Fitting a nanobody to a PqqD family protein

This site on a PqqD family protein poses a mixed chemical problem. Its largely helical surface sets acidic side chains and threonines among aromatic and aliphatic residues, so a binder has to cover the greasy parts without stranding the polar groups between them.

Target sequence: MTIEQAPVRTVYALEPDVRIRPLPEWAGALVYTPHSPDLHYLNTTAWTVLELCPGRTRDELAEAFVEFVGDTGVEPEQARELLADTVATLRKQHIIAETG

Starting nanobody: QVQLVESGGGLVQAGGSLRLSCAASGRTSSTIILGWFRQAPGKERDIVAAIMVPVGSTYYADSVKGRFTISRDNAKNTVYLQMNSLKPEDTAVYYCNAKTMSEDLDTAEDSWGQGTQVTVSS

Modelled complex:
Amino acid sequence: MTIEQAPVRTVYALEPDVRIRPLPEWAGALVYTPHSPDLHYLNTTAWTVLELCPGRTRDELAEAFVEFVGDTGVEPEQARELLADTVATLRKQHIIAETG
Amino acid sequence: QVQLVESGGGLVQAGGSLRLSCAASGRTSSTIILGWFRQAPGKERDIVAAIMVPVGSTYYADSVKGRFTISRDNAKNTVYLQMNSLKPEDTAVYYCNAKTMSEDLDTAEDSWGQGTQVTVSS
């Protein structure tokens, strides 16, 4: 048994104690971040990305998002750019973090 | 671009059960929410239950929690509403709803079924 060979799998997770209230009627959510205290409205894209994030690596999230929006006519590179911007915003808002 | 066809409504006595079905077709991969709304006579259309499609989490209005169960068959693009312990106040036209990402990915577009009547007698 070797312990020096444990690869770090960096995945997205919710920041601690984040509270999410889905607004299904508007295809979005309200998110409360108690440790930076703030209330955030997430539009459809931000909420979709938030739902897809937990437990996924950066590459897994990109694959999932590109596939999810694939029938909208958006090119994969445009989807990846929107995803990167959305993830950056969610991280800046203290809603999600990477672990590892 | 999403077409929704509902079935399963009808007349049932209080305490009974019904199962509603909604088959979705067309552009379904970018659907964020599949769900059920209802509209009683003289009232606004209200959400009943929804599935947040990316991960499958569910939402229920307080008035139906513990009695109704929403589920989805991904292979058939079909969403179901199992309604148990029905009460007269559940009487309404039930509508299937899909919310699909717009082409510019900043909003969602609604698609609605034609509605199916559920009547619960005392």

All structures and binding effects described here come from computational prediction, not from experiment. Numbering is sequential along each chain rather than by an antibody scheme.

At the start, the binder's CDR1 hydrogen-bonds to target Asp71 and Phe68. CDR2 lies against the target helix carrying Trp47, Glu51 and Leu52, and framework residues cover target Pro24 and Glu25. CDR3 places Leu105 among target Val69, Thr72, Val74 and Leu82. Each trial edits the best design so far, the parent.

Once S57Q is made, the binder is predicted to hold the target about as before. This CDR2 position is peripheral: serine only grazes target Glu51, and glutamine only grazes target Pro22. Binder Pro54 loses its contact with target Leu52 at no evident cost. The edit is not kept.

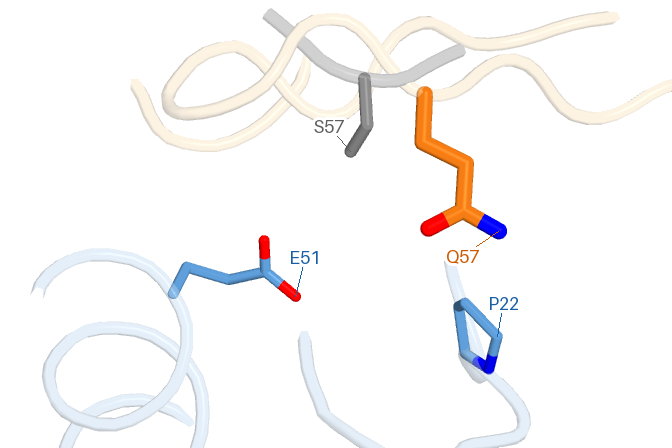
S57Q near target Pro22 and Glu51, with the old side chain gray, the new one orange and target residues blue. These views use one predicted model apiece and draw its polar contacts as dashes; some don't hold up in repeat predictions, and the text doesn't count them.

The E103K form performs better than the parent in the prediction. Both side chains at this CDR3 position merely brush target Thr72 and Val74, and binder Met101 trades target Thr45 for Val69, so contacts explain little. Charge is the likelier reason, since a cation replaces a carboxylate near an acidic surface. This becomes the parent.

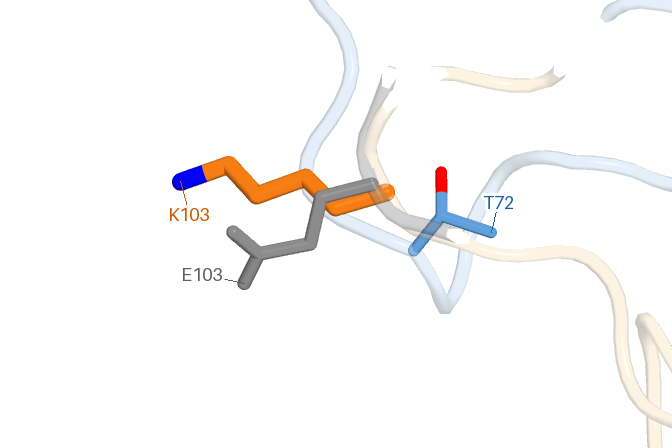
E103K beside target Thr72.

If V55N is introduced, binding is expected to stay about the same. In CDR2, asparagine keeps valine's packing against target Glu51 and adds a hydrogen bond to it. That bond may only repay the cost of taking water off both partners. Val55 stays.

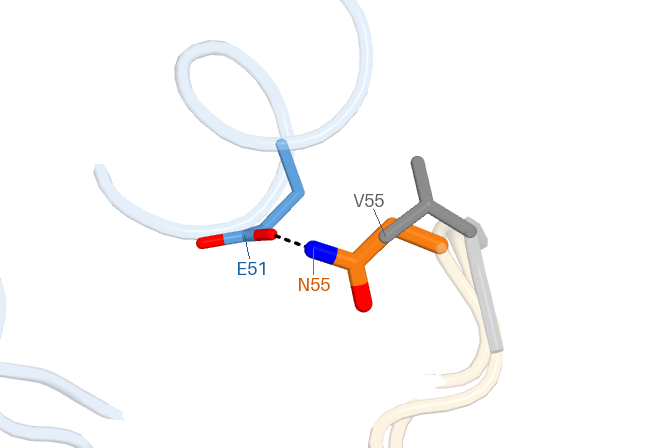
V55N beside target Glu51.

The computed outcome of L105Y is a less stable complex. Tyrosine gains a main-chain hydrogen bond with target Thr45, and binder Asp106 gains bonds to target Asn43 and Thr44. But the ring packs only against target Val74 and Leu82, giving up Val69 and Thr72. The lost packing seems to outweigh the new bonds, and the parent stands.

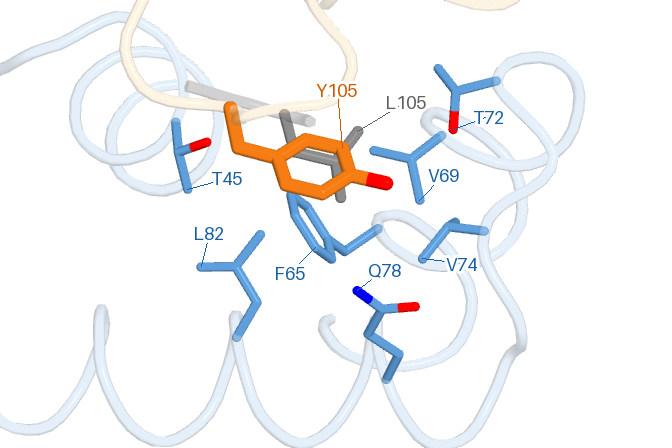
L105Y among target Thr45, Val69, Thr72, Val74 and Leu82.

With A50S, modelled binding comes out about equal to the parent's. Either residue at this CDR2 position only skims target Pro24, so the hydroxyl finds no partner on the target. A new hydrogen bond from binder Arg27 to the backbone of target Asp71 brings no clear gain. Ala50 is retained.

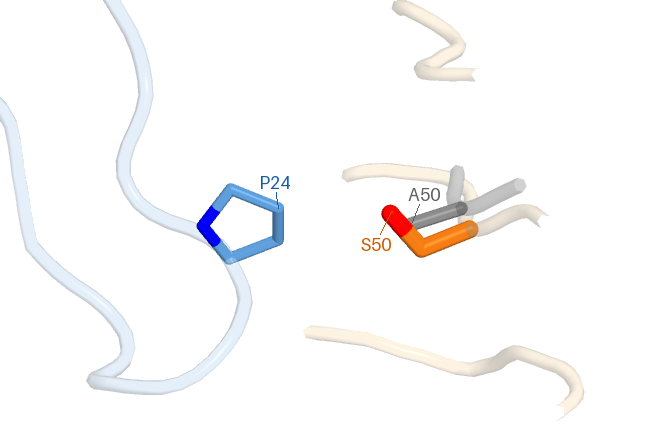
A50S near target Pro24.

Introducing S30T lowers the predicted affinity. In CDR1, Ser30 hydrogen-bonds to target Asp71, whereas threonine just rests against target Asp71 and Thr72. Binder Ser29 also loses its backbone bond to that aspartate. The extra methyl probably keeps the hydroxyl from lining up, and the edit is dropped.

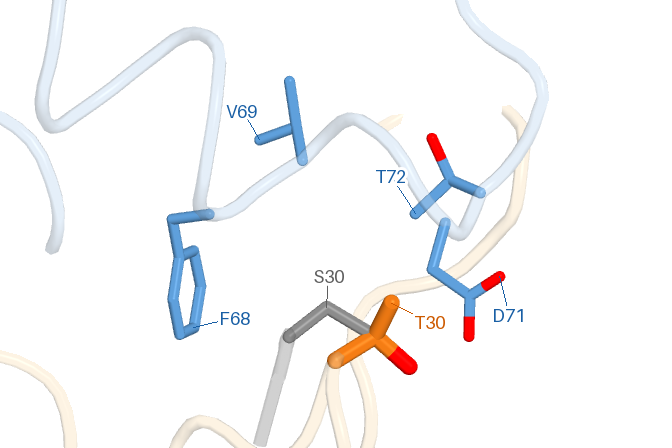
S30T with target Phe68, Val69, Asp71 and Thr72.

Once V55L is in place, the binder is expected to bind much as before. Leucine leans on target Glu51 just as valine does. Binder Arg27 picks up a bond to the target Asp71 backbone and binder Ile32 reaches target Thr48, without clear benefit. Position 55 looks tolerant, and the parent is unchanged.

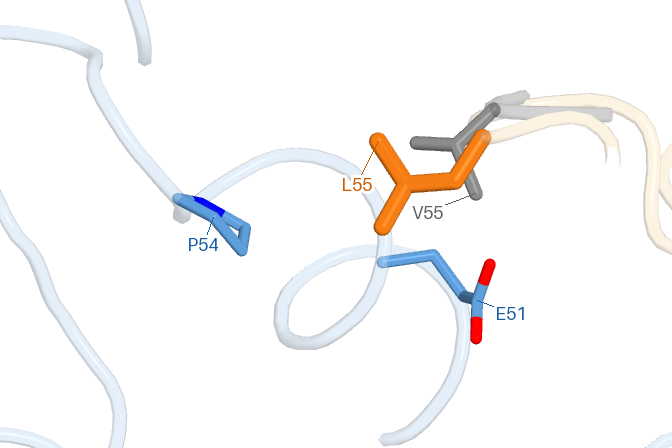
V55L with the target's Glu51 and Pro54.

Against the target, the P54I form is predicted to perform far better than the parent. Proline in CDR2 already touches target Glu51, Leu52 and Phe68; isoleucine keeps these and adds target Thr48. The larger aliphatic side chain plausibly fills the space between the helices more completely, and removing proline may also let the loop relax. In CDR1, Ser30 now packs against target Phe68, and Arg27 bonds to the target Asp71 backbone. The edit is carried forward.

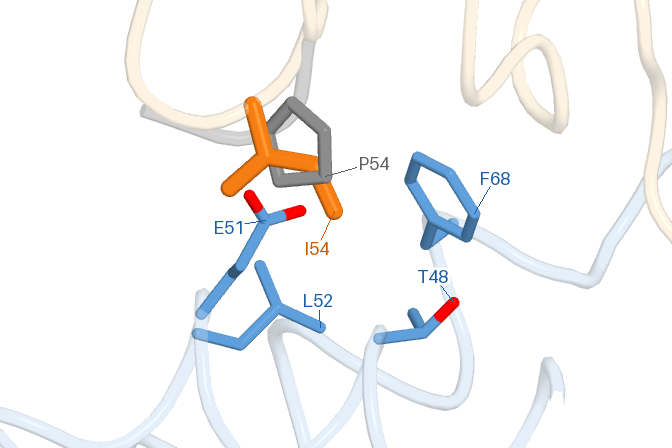
P54I among target Thr48, Glu51, Leu52 and Phe68.

If R27Y+T31F is introduced, predicted binding stays about the same. Tyr27 gives up arginine's contacts with target Asp71, and Phe31, like threonine, hardly reaches target Phe68. CDR1 also loses backbone hydrogen bonds to both of those target residues, while binder Ala50 settles against target Pro24. The contacts do not explain why these losses cost so little. Neither edit is kept.

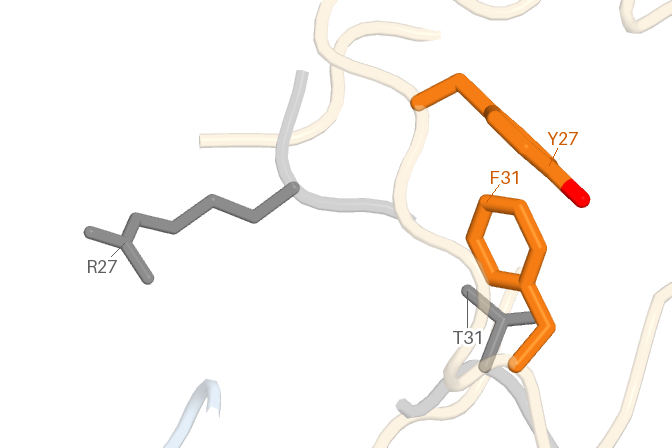
R27Y+T31F, with the old binder laid onto the new pose and no target residue close enough to draw.

The modelled outcome of K103R+L105W is a more stable complex. Where lysine only brushed the surface, Arg103 hydrogen-bonds to the backbone of target Thr72 and lies along that residue and target Val74. Trp105 retains leucine's packing against target Val69, Thr72, Val74 and Leu82, and adds a main-chain bond with target Thr45. Binder Asp106 gains bonds to target Asn43 and Thr44. The polar gains seen with tyrosine thus return without the lost packing, although the credit cannot be divided between the edits. The pair becomes the parent.

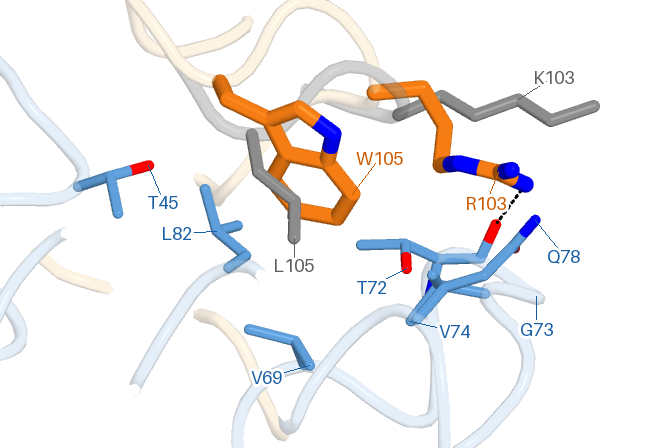
K103R+L105W with target Thr45, Val69, Thr72, Val74 and Leu82.

With S29H+D106H, computed binding comes out weaker than the parent's. His29 reaches target Glu67 but loses serine's side-chain bonds to target Asp71 and the Phe68 backbone. His106 keeps the backbone bonds to target Thr44 but loses the bond to target Asn43, and binder Arg103 loses its packing. Either edit could be responsible, and both are dropped.

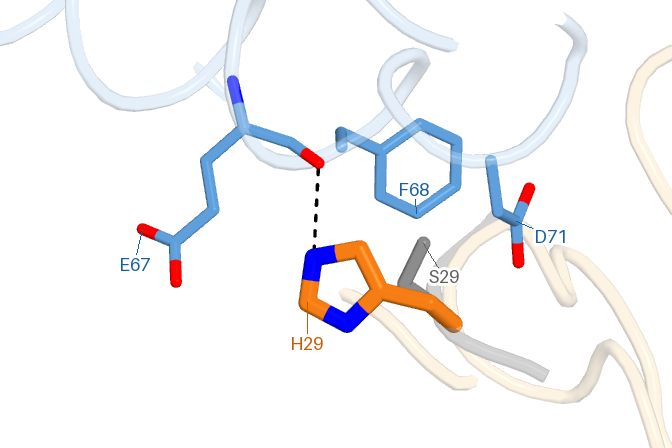
S29H beside target Glu67, Phe68 and Asp71.

Introducing S30P+T107L sharply reduces the predicted affinity. Proline has neither a hydroxyl nor an amide hydrogen, so Ser30's hydrogen bonds to target Phe68 and Asp71 give way to packing alone. Binder Arg27 and Ser29 lose bonds to that aspartate too. Position 107 in CDR3 scarcely meets target Thr44 either way, so suspicion falls on proline, though it is not tested alone. The parent stands.

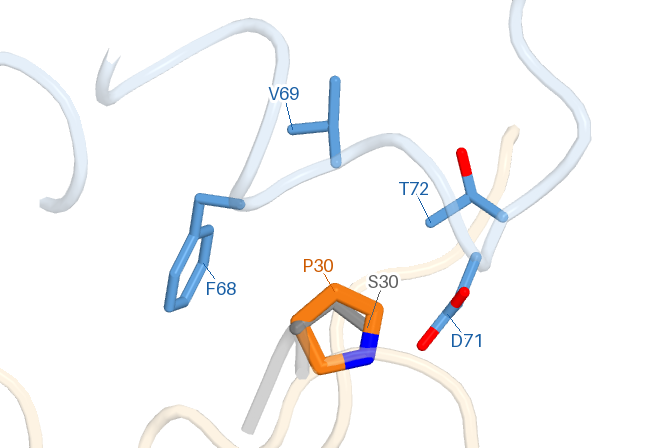
S30P with target Phe68, Val69, Asp71 and Thr72.

Once R103E is made, the binder is predicted to hold the target far more loosely. Glutamate loses the bond to the target Thr72 backbone and the packing against target Thr72 and Val74. A carboxylate cannot donate to a backbone carbonyl, and it is probably repelled by this acidic site, consistent with the earlier gain from lysine. Arg103 stays.

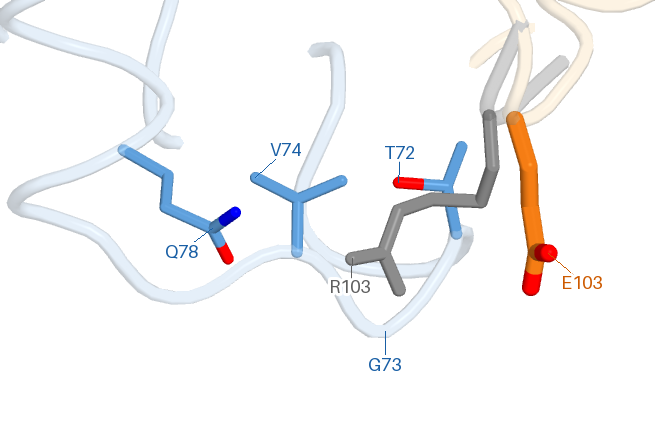
R103E near target Thr72, Gly73, Val74 and Gln78.

The R103Y+T107S form performs worse than the parent in the prediction. Tyr103 only skims target Val74 and Gln78, so bulk apparently does not replace arginine's charge and hydrogen bond. Ser107 remains marginal to target Thr44, but neighbouring binder Asp106 loses a backbone bond to that threonine, so the second edit may contribute. Neither is kept.

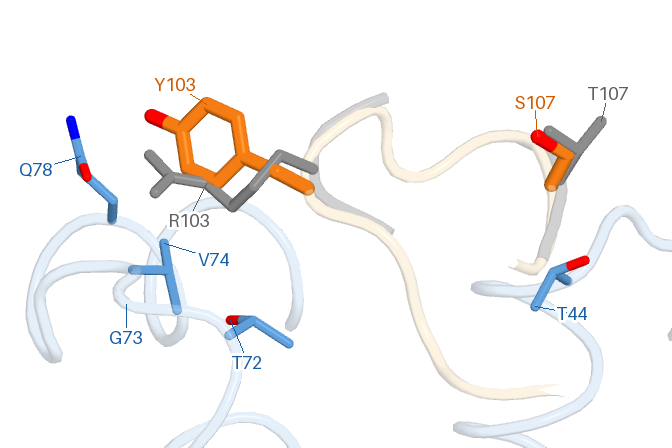
R103Y+T107S with target Thr44, Thr72, Val74 and Gln78.

If R103A is introduced, binding is expected to weaken. Alanine is too short to do more than graze target Thr72. Binder Met101 loses target Val69 and binder Asp106 loses a bond to target Thr44, while a new salt bridge from binder Arg27 to target Asp71 does not compensate. The penalty is smaller than with glutamate, suggesting that arginine contributes something itself and that negative charge costs extra. The edit is discarded.

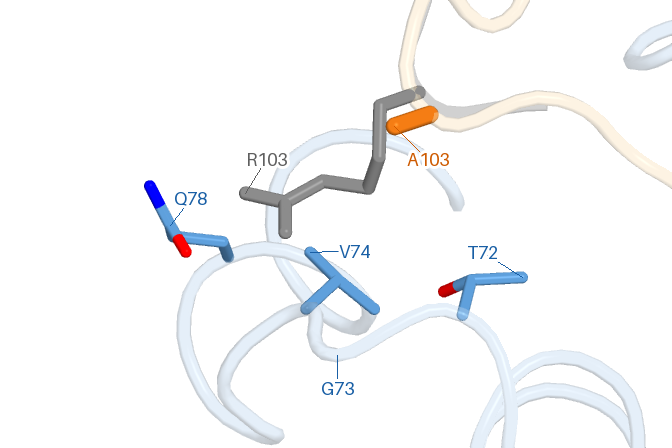
R103A near target Thr72, Gly73, Val74 and Gln78.

The computed outcome of S29G is a complex about as stable as before. Glycine keeps the backbone bond to target Asp71 while shedding serine's side-chain bonds. Binder Ser30 loses its backbone bonds, but its hydroxyl still holds target Asp71 and now reaches the target Phe68 backbone. The Ser29 hydroxyl therefore looks dispensable, and its loss alone is unlikely to explain the histidine result. The parent is retained.

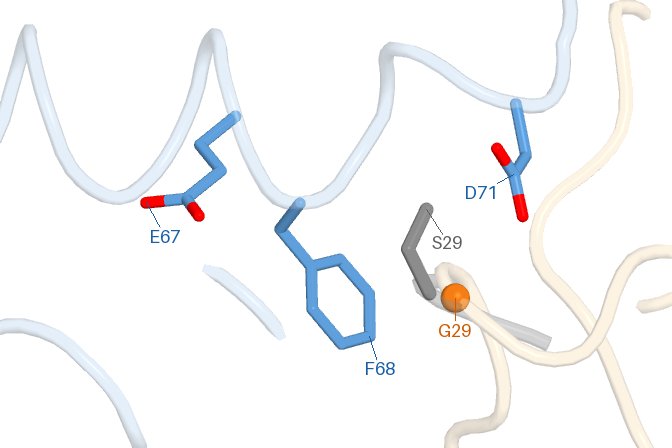
S29G beside target Glu67, Phe68 and Asp71.

With S29I+A108N, predicted binding comes out far weaker than the parent's. Ile29 swaps serine's side-chain bonds for packing against target Phe68. In CDR3, Asn108 makes side-chain bonds to target Thr44 and the Trp26 backbone, but loses alanine's backbone bond to that threonine. Binder Trp105 and Asp106 also lose their main-chain pairing with target Thr45 and Thr44. Crowding at 29 or displacement of CDR3 could be the cause, and both edits are dropped.

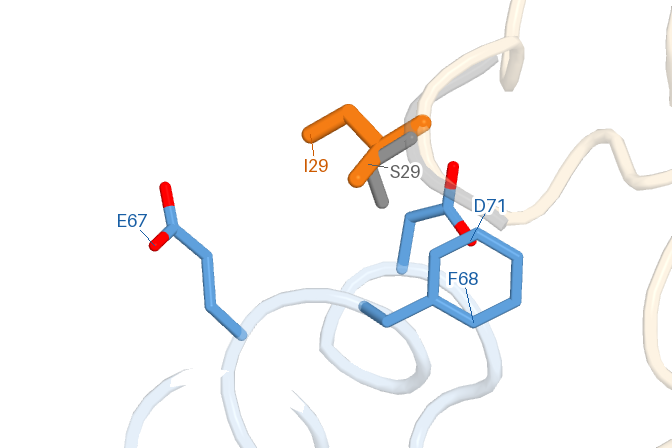
S29I beside target Glu67, Phe68 and Asp71.

Introducing I33L+W105L decreases the modelled affinity. Leu33 in CDR1 covers target Pro24 as isoleucine does. Leu105 touches the same hydrophobic patch as tryptophan but loses the main-chain pairing with target Thr45. Binder Arg103 loses its packing, and binder Asp106 its bond to target Asn43. Tryptophan may brace its neighbours, although a cost from I33L cannot be excluded. The parent stands.

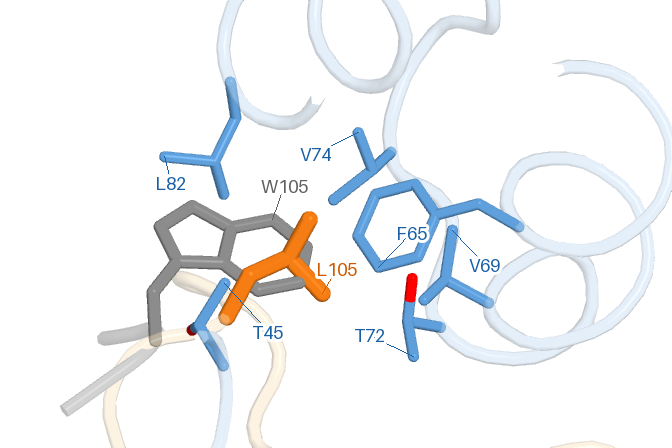
W105L among target Thr45, Val69, Thr72, Val74 and Leu82.

The best design overall carries P54I+E103R+L105W. It is predicted to bind far better than the starting nanobody, with a confidently modelled interface.

Final sequence: QVQLVESGGGLVQAGGSLRLSCAASGRTSSTIILGWFRQAPGKERDIVAAIMVIVGSTYYADSVKGRFTISRDNAKNTVYLQMNSLKPEDTAVYYCNAKTMSRDWDTAEDSWGQGTQVTVSS

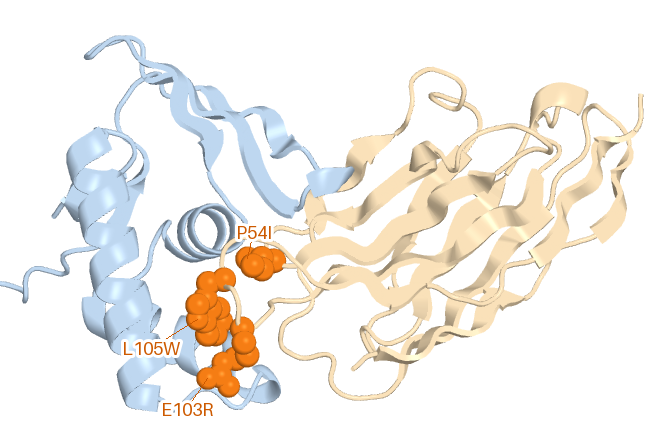
The final complex, with the target pale blue, the binder pale orange and side chains that differ from the start as orange spheres.

For this target, the predictions favor a branched aliphatic residue, isoleucine, at binder position 54, against target Thr48, Leu52 and Phe68. At 103 they favor a long cation, with arginine able to reach the target Thr72 backbone. Alongside it they favor tryptophan at 105, covering target Val69, Thr72, Val74 and Leu82 while the CDR3 backbone pairs with target Thr44 and Thr45. At 30 they favor serine, whose small hydroxyl-bearing side chain engages target Asp71.

Binder positions 27, 31, 50, 55 and 57 tolerate the edits tried, as 29 does glycine, without predicted gain. The predictions argue against glutamate or alanine at 103, tyrosine at 105 and threonine at 30. From paired edits, and so less certainly, they also argue against proline at 30, bulk at 29, tyrosine at 103 and disturbing 106 or 108. An added hydrogen bond is not enough by itself, particularly if it comes at the expense of hydrophobic packing.